# Covering an Exposed Strand and Its Greasy Groove: A Minibinder for a TonB C-Terminal Region

## The surface to be covered

The binder covers one edge of a small folded domain, where an exposed strand borders a groove lined with greasy side chains. The target is the C-terminal region of a possible energy transducer TonB from an unclassified Marinobacter. TonB proteins pass energy from the inner membrane of bacteria to transporters in the outer membrane. Every structure here is a computed model, and every change in binding is a prediction, not a measurement.

Target sequence: MRHLSAYRDYPRRARRLGLQGTPVVMFEFDRAGQLLSYRLLEGSPHRILDDAALNMLKQASPFPPVPDDMTSETFRFQLPVAFQLR

Starting binder, 69 residues: SIKAEVKVKGKMLNDDSNKKYNKELIDELTEFFQEEYKKFLPQILKEIEEELEELEDEDEDEDEDEDED

In silico complex, binder last:
Amino acid sequence: MRHLSAYRDYPRRARRLGLQGTPVVMFEFDRAGQLLSYRLLEGSPHRILDDAALNMLKQASPFPPVPDDMTSETFRFQLPVAFQLR
Amino acid sequence: SIKAEVKVKGKMLNDDSNKKYNKELIDELTEFFQEEYKKFLPQILKEIEEELEELEDEDEDEDEDEDED
Repeated sequence: MRHLSAYRDYPRRARRLGLQGTPVVMFEFDRAGQLLSYRLLEGSPHRILDDAALNMLKQASPFPPVPDDMTSETFRFQLPVAFQLR
Repeated sequence: SIKAEVKVKGKMLNDDSNKKYNKELIDELTEFFQEEYKKFLPQILKEIEEELEELEDEDEDEDEDEDED
């Protein structure tokens, strides 16, 4: 049972809140990488993680341009964002 | 001592008829988002720490960085 003792590295504040989770965002973008729409597909246990995933997505726009070889005009992407505290 | 890490793995929801290029786009975007989320992670940790400090003040919990385990 020594594995439970290894938690001591974890700050007591963060441990009490258990701020880990995997919000899943979904978004659409065009061939130029412009963000067209987005939403939270699945939430995590913590709203601050959900908000972080959405804000980072918005700040990352514009995305890299889509290769000319792809034929679609818009693209829908599901992005699970796993927040882990180690 | 505690490090925060963000990992992403994207999935395309509309399949292009040329699945080879779908994989290449998925890999490129996943790497792009991995780097972008890594850049923003320190700001998110700072916001989390600020929220934790407010919570401790209101709860009168004095368990700052010392734990009794």

The binder has a short strand, a loop and one long helix. Its strand pairs, backbone to backbone, with the target's edge strand between Gln78 and Arg86. The helix lies over the groove, which is built from target residues such as Phe29, Met56, Phe63, Pro64, Met70, Phe77 and Phe83. Arginines, including Arg76 and Arg86, add positive charge around the rim.

## The helix start and the loop before it

The first candidate carries Y21F, and predicted affinity rises. Residue 21 sits in the first turn of the binder's helix. Tyr21 lies against the target's Asp69 and Met70, whereas Phe21 reaches Phe29, Pro64, Val66, Pro67 and Met70. The binder also settles into a shifted pose, so the ring is not the only thing that changes. A likely reason for the gain is that a ring without a hydroxyl suits this greasy patch better. Y21F is carried forward as the current lead.

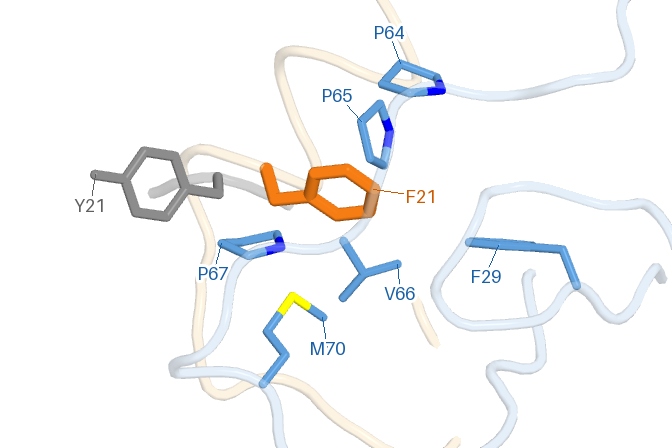
Y21F, with the old side chain in gray, the new one in orange and target residues including Phe29, Pro64, Val66, Pro67 and Met70 in blue. The close-ups each come from a single predicted structure, whose polar contacts are dashed; the description keeps to bonds found in a majority of the models.

Next comes I2D/M12F/N14E, which is expected to enhance affinity. All three edits lie in the binder's loops. Ile2 rests on the target's Pro11, Leu85 and Arg86; Asp2 gives up that packing, and its backbone hydrogen bonds with Arg86. Phe12 keeps Met12's contacts with Phe29, Phe75 and Phe77 and adds Met70. Asn14 uses its side chain to hydrogen bond to the backbone of Thr74 and Arg76, while Glu14 forms a salt bridge with Arg76. Placing acids near arginines probably helps, though the three edits arrive together and cannot be ranked. All three join the current lead.

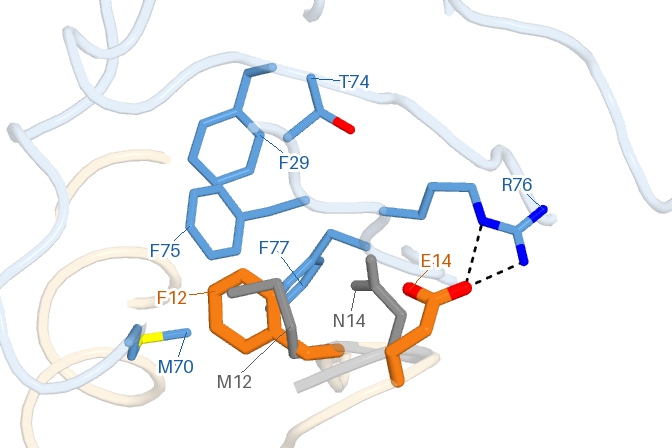
M12F and N14E, beside target residues Phe29, Met70, Thr74, Phe75, Arg76 and Phe77.

## The helix face and the loops that flank it

K11P/F40M/L41Y is expected to hurt. In the loop after the strand, Lys11 has a backbone hydrogen bond with the target's Gln78; Pro11 loses it and only grazes Gln78 and Leu79. The two helix edits, by contrast, gain contacts. Met40 settles against Ala52, Asn55 and Met56, and Tyr41 adds Ala14 and Leu19 to Leu41's contact with Tyr10, along with a side-chain hydrogen bond to Tyr10's backbone. Proline is poorly suited to backbone pairing, which may outweigh those gains, but no edit is tested alone. The current lead stays.

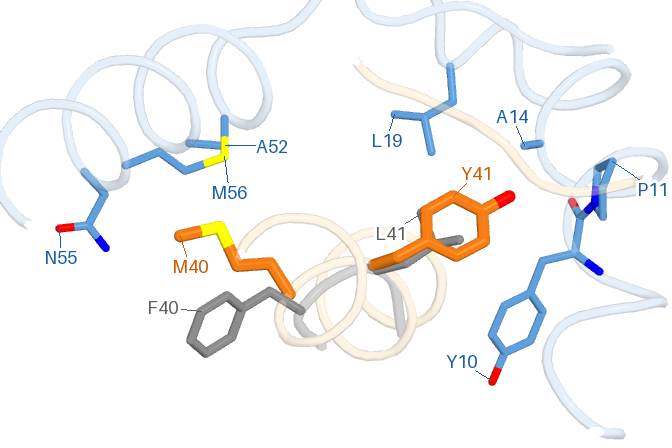
L41Y and F40M, near target residues Tyr10, Ala14, Leu19, Ala52, Asn55 and Met56.

With E24A/E62D, predicted affinity hardly moves. Glu24, near the start of the helix, leans on the target's Pro64, and Ala24 has no lasting contact. Residue 62 lies in the acidic tail and touches nothing in either form. A single contact at the groove's rim probably contributes little here. The current lead is unchanged.

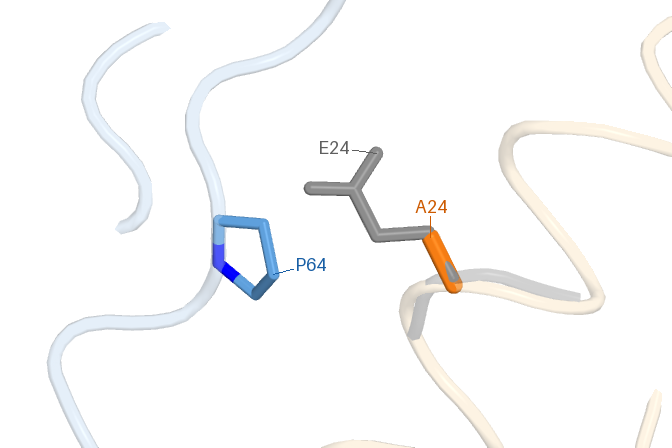
E24A, with the target's Pro64.

The candidate D2I/F32Y is expected to reduce affinity. Ile2 loses the backbone hydrogen bond with the target's Arg86 and rests on Pro11 instead. In the middle of the helix, Tyr32 keeps Phe32's contacts with Gln59 and Ala60 and adds Met56. Elsewhere, the binder's Glu49 loses a salt bridge with the target's Arg13. Removing the acid near Arg86 may be part of the cost, but the pair does not show which edit matters. Neither is kept.

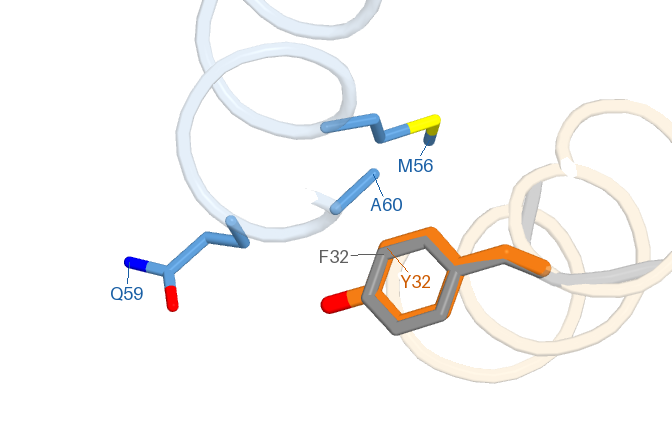
F32Y, with target residues Met56, Gln59 and Ala60.

E14N/N22T/Y37I leaves predicted affinity about where it was. Asn14 trades the salt bridge with the target's Arg76 for side-chain hydrogen bonds to the backbone of Thr74 and Arg76. Thr22 grazes Phe77 just as Asn22 does, and on the helix Ile37 meets the same Met56 and Phe83 as Tyr37. One polar contact seems to stand in for another at position 14, although the other edits could mask a small difference. The current lead carries on without these edits.

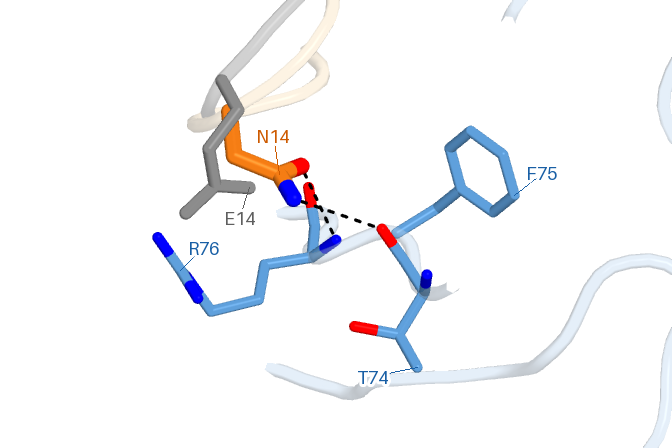
E14N, beside target residues Thr74, Phe75 and Arg76.

## The pairing strand and the aromatic core

For K3S/E5A/D15A, predicted affinity falls sharply. Lys3 and Glu5 belong to the binder's pairing segment, and Asp15 to the loop beyond it. Ser3 loses Lys3's backbone hydrogen bond with the target's Arg86 and touches Tyr7, while Ala5 keeps its backbone bond with Gln84. Asp15's faint contact with Met70 disappears. The pose shifts as well: the binder's Val8 leaves Val81, and Asn18 loses its hydrogen bond to Asp69. All three replacements are smaller than the originals and can cover less surface, but the contacts do not single out a cause. The current lead stands.

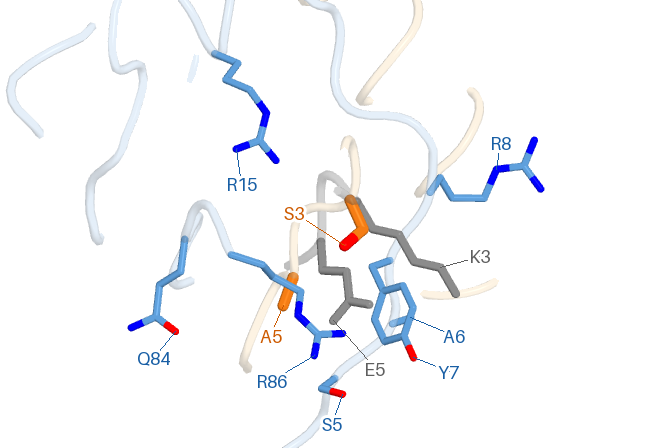
K3S and E5A, near target residues including Tyr7, Gln84 and Arg86.

F21Y/F32Y/F33Q is expected to hurt badly. All three positions lie on the groove side of the helix. In the current lead, Phe21 covers the target's Pro64, Pro65, Val66, Pro67 and Met70; Phe32 sits on Gln59 and Ala60; and Phe33 meets Met56, Leu57, Leu79 and Val81. The model of this candidate is too uncertain for its new contacts to be read. Adding polar groups at three greasy positions is a plausible cause, with no way to divide the blame. None of the three edits is adopted.

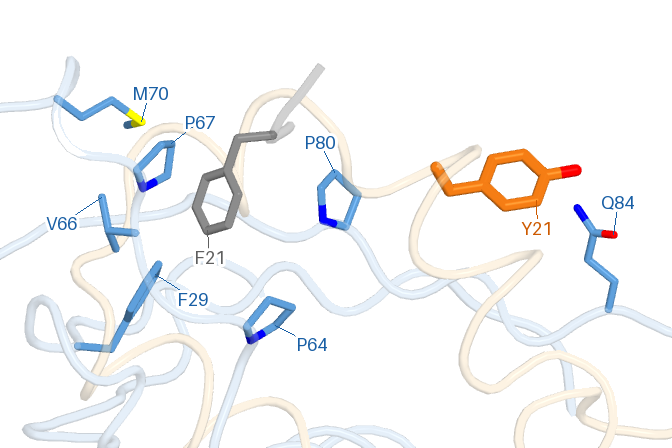
F21Y, laid onto the earlier design's pose, with target residues including Phe29, Pro64, Val66, Pro67 and Met70.

## The two ends of the helix

L25F/L52Y lowers predicted affinity. Leu25, one turn after Phe21, touches the target's Phe29, Phe63 and Phe77. Phe25 instead lies on Pro64, Pro65, Val66, Pro67 and Met70, a patch that Phe21 covers in the current lead. Toward the other end, Tyr52 touches Arg13, Leu17, Leu19 and Ile48, where Leu52 has only Leu17. The pose shifts, costing the binder's Lys9 its backbone bond with Pro80 and Glu14 its salt bridge with Arg76. The larger ring at 25 may be too bulky for its place, but L52Y could also contribute. The current lead remains.

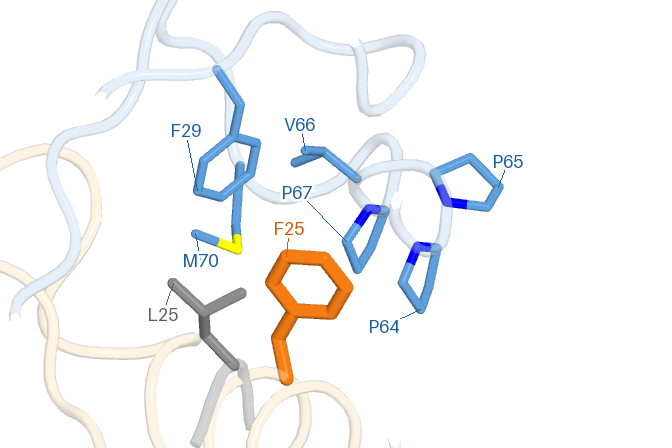
L25F, with target residues including Phe29, Pro64, Val66, Pro67 and Met70.

I48F, in the far half of the helix, makes little difference to predicted affinity. Ile48 and Phe48 touch the same target residues: Leu17, Leu19, His46 and Ile48. Both side chains are greasy, which probably explains why the exchange is nearly neutral. Ile48 stays in the current lead.

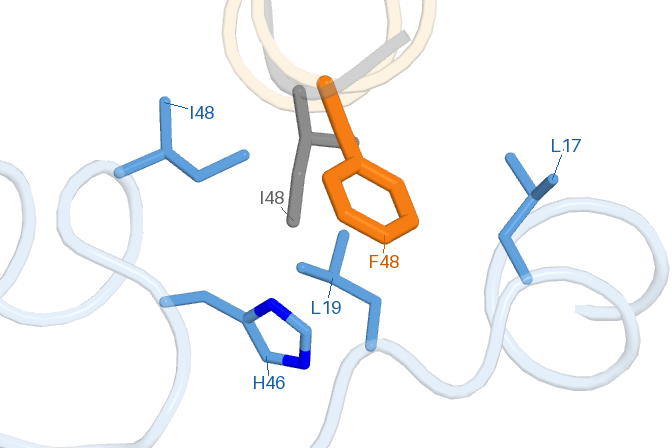
I48F, beside target residues Leu17, Leu19, His46 and Ile48.

## The strand edge and the helix above it

Tested by itself, D2I is expected to hurt. Ile2 rests on the target's Pro11, Leu85 and Arg86, but the backbone hydrogen bond with Arg86 is gone. Farther away, the binder's Pro42 and Leu45 lose contacts with Tyr10 and Ala14. The extra packing does not make up for the change, probably because an acid suits the positive charge of Arg86. Asp2 stays in the current lead.

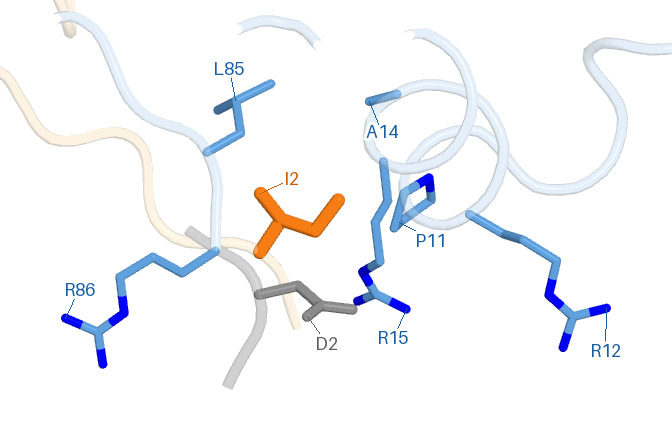
D2I, near target residues including Pro11, Leu85 and Arg86.

E5Q/V8I raises predicted affinity. Both residues are in the binder's strand. Gln5 keeps the backbone hydrogen bond with the target's Gln84, and Ile8 touches the same Leu79 and Val81 as Val8. Nearby, Tyr37 gains a side-chain hydrogen bond to the backbone of Gln84 but loses Met56. Isoleucine's slightly larger greasy side chain may help, yet the direct contacts hardly change and the two edits are not separated. Both enter the current lead.

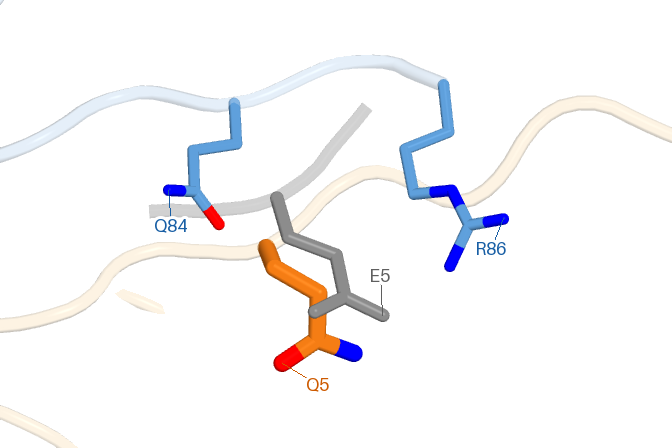
E5Q, with target residues Gln84 and Arg86.

Y37L/F40Q/E49I is also expected to help. On the helix, Leu37 gives up Tyr37's hydrogen bond to Gln84's backbone, stays against the target's Phe83 and adds Leu85. Gln40 grazes Ala52 and Met56, little more than Phe40 does. Ile49 has no lasting contact, although Glu49 forms a salt bridge with Arg15. Greasy Leu37 probably suits Phe83 and Leu85, but the contacts do not explain why losing the salt bridge is tolerated, and the edits share the result. All three become part of the current lead.

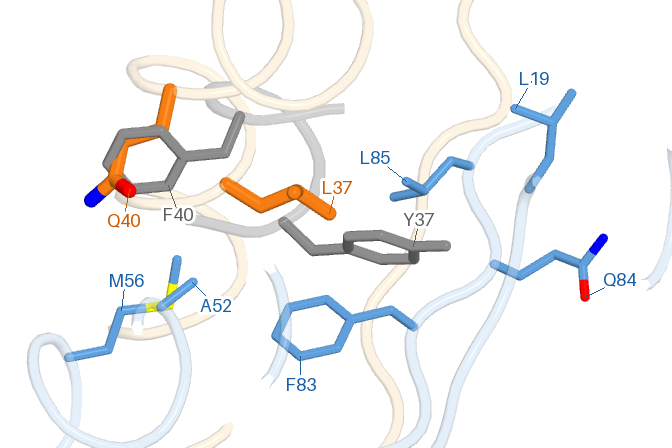
Y37L and F40Q, beside target residues including Met56, Phe83, Gln84 and Leu85.

## From the helix end back to the loop

E56D, near the end of the helix, leaves predicted affinity essentially level. Neither Glu56 nor Asp56 holds a steady contact with the target. The charge is the same and the position is idle, so a small effect is unsurprising. The current lead keeps Glu56.

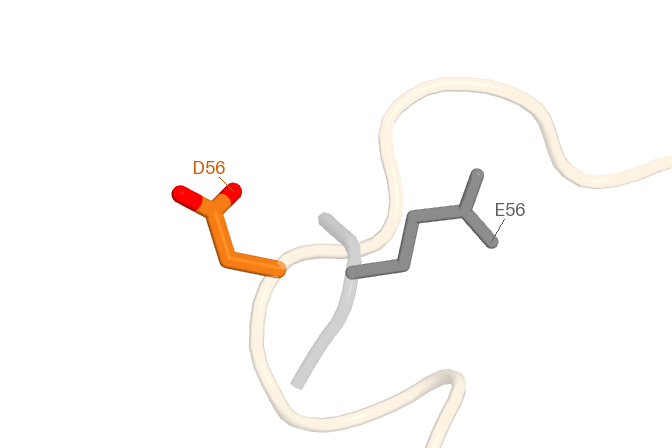
E56D, where no target residue is close enough to be drawn.

L37S brings a steep drop in predicted affinity. Leu37 sits against the target's Phe83 and Leu85; Ser37 only skims Met56 and Phe83. The binder's Ala4 also loses Leu85, while Lys3 regains its backbone bond with Arg86. A small, polar side chain probably leaves this greasy patch poorly covered. Leu37 is retained.

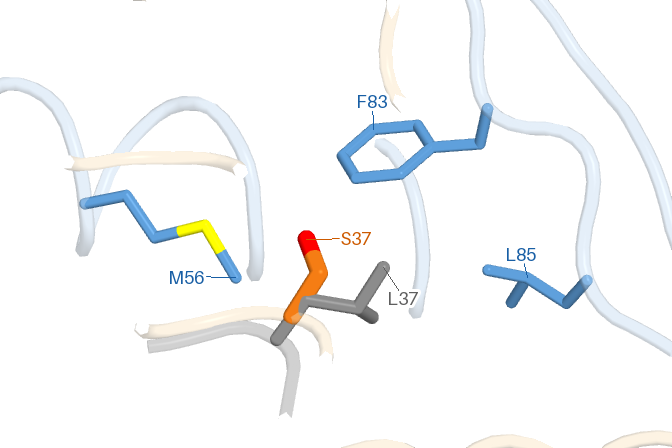
L37S, with target residues Met56, Phe83 and Leu85.

E14A is expected to reduce affinity greatly. In the loop before the helix, Glu14 holds a salt bridge with the target's Arg76, and Ala14 has no steady contact at all. The pose shifts, and the binder's Phe12 and Leu13 lose Phe29 and Met26. Alanine offers neither charge nor polarity to Arg76, the likeliest reason for the loss. The current lead keeps Glu14.

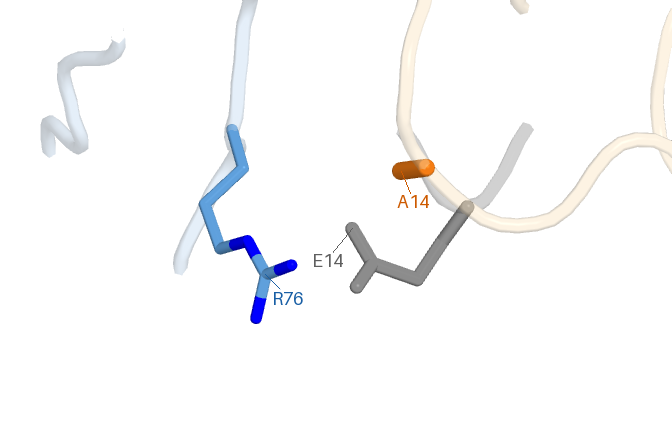
E14A, beside the target's Arg76.

## The assembled complex

The best design overall is the lead formed when Y37L/F40Q/E49I joins the earlier gains. It carries Y21F, I2D/M12F/N14E, E5Q/V8I and Y37L/F40Q/E49I, and its predicted affinity is far above that of the starting binder.

Best design: SDKAQVKIKGKFLEDDSNKKFNKELIDELTEFFQEELKKQLPQILKEIIEELEELEDEDEDEDEDEDED

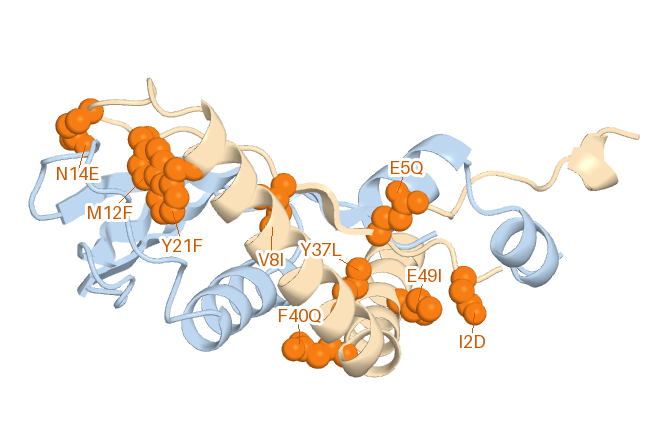
The whole complex, with the target in pale blue, the binder in pale orange and the side chains that differ from the start as orange spheres.

## What this target wants from a binder

The predictions favor a strand that pairs with the target's edge from Gln78 to Arg86, with a greasy Val or Ile at binder position 8. Proline at position 11 is best avoided, though it was tried only alongside other edits.

Around the strand, charge matters. Asp is favored over Ile at position 2, near Arg86, a preference seen when D2I stands alone. Position 14 needs a side chain that can engage Arg76 or the backbone beside it: Glu does so, Asn appears to serve, and Ala is expected to cost a great deal.

The groove calls for greasy side chains. Phe is favored over Tyr at position 21, facing Pro64 to Met70. Phe12 and Phe33 look well suited too, but their alternatives were tested only in combinations. Leu25 seems preferable to a bulkier Phe, with the same reservation. At position 37 the predictions favor Leu against Phe83 and Leu85, and strongly disfavor Ser.

Some positions leave more freedom. Exchanging Ile48 for Phe, or Glu56 for Asp, changes little, and trimming Glu24 appears nearly neutral. The predictions favor spending design effort on the strand edge, the arginine contacts and the greasy groove.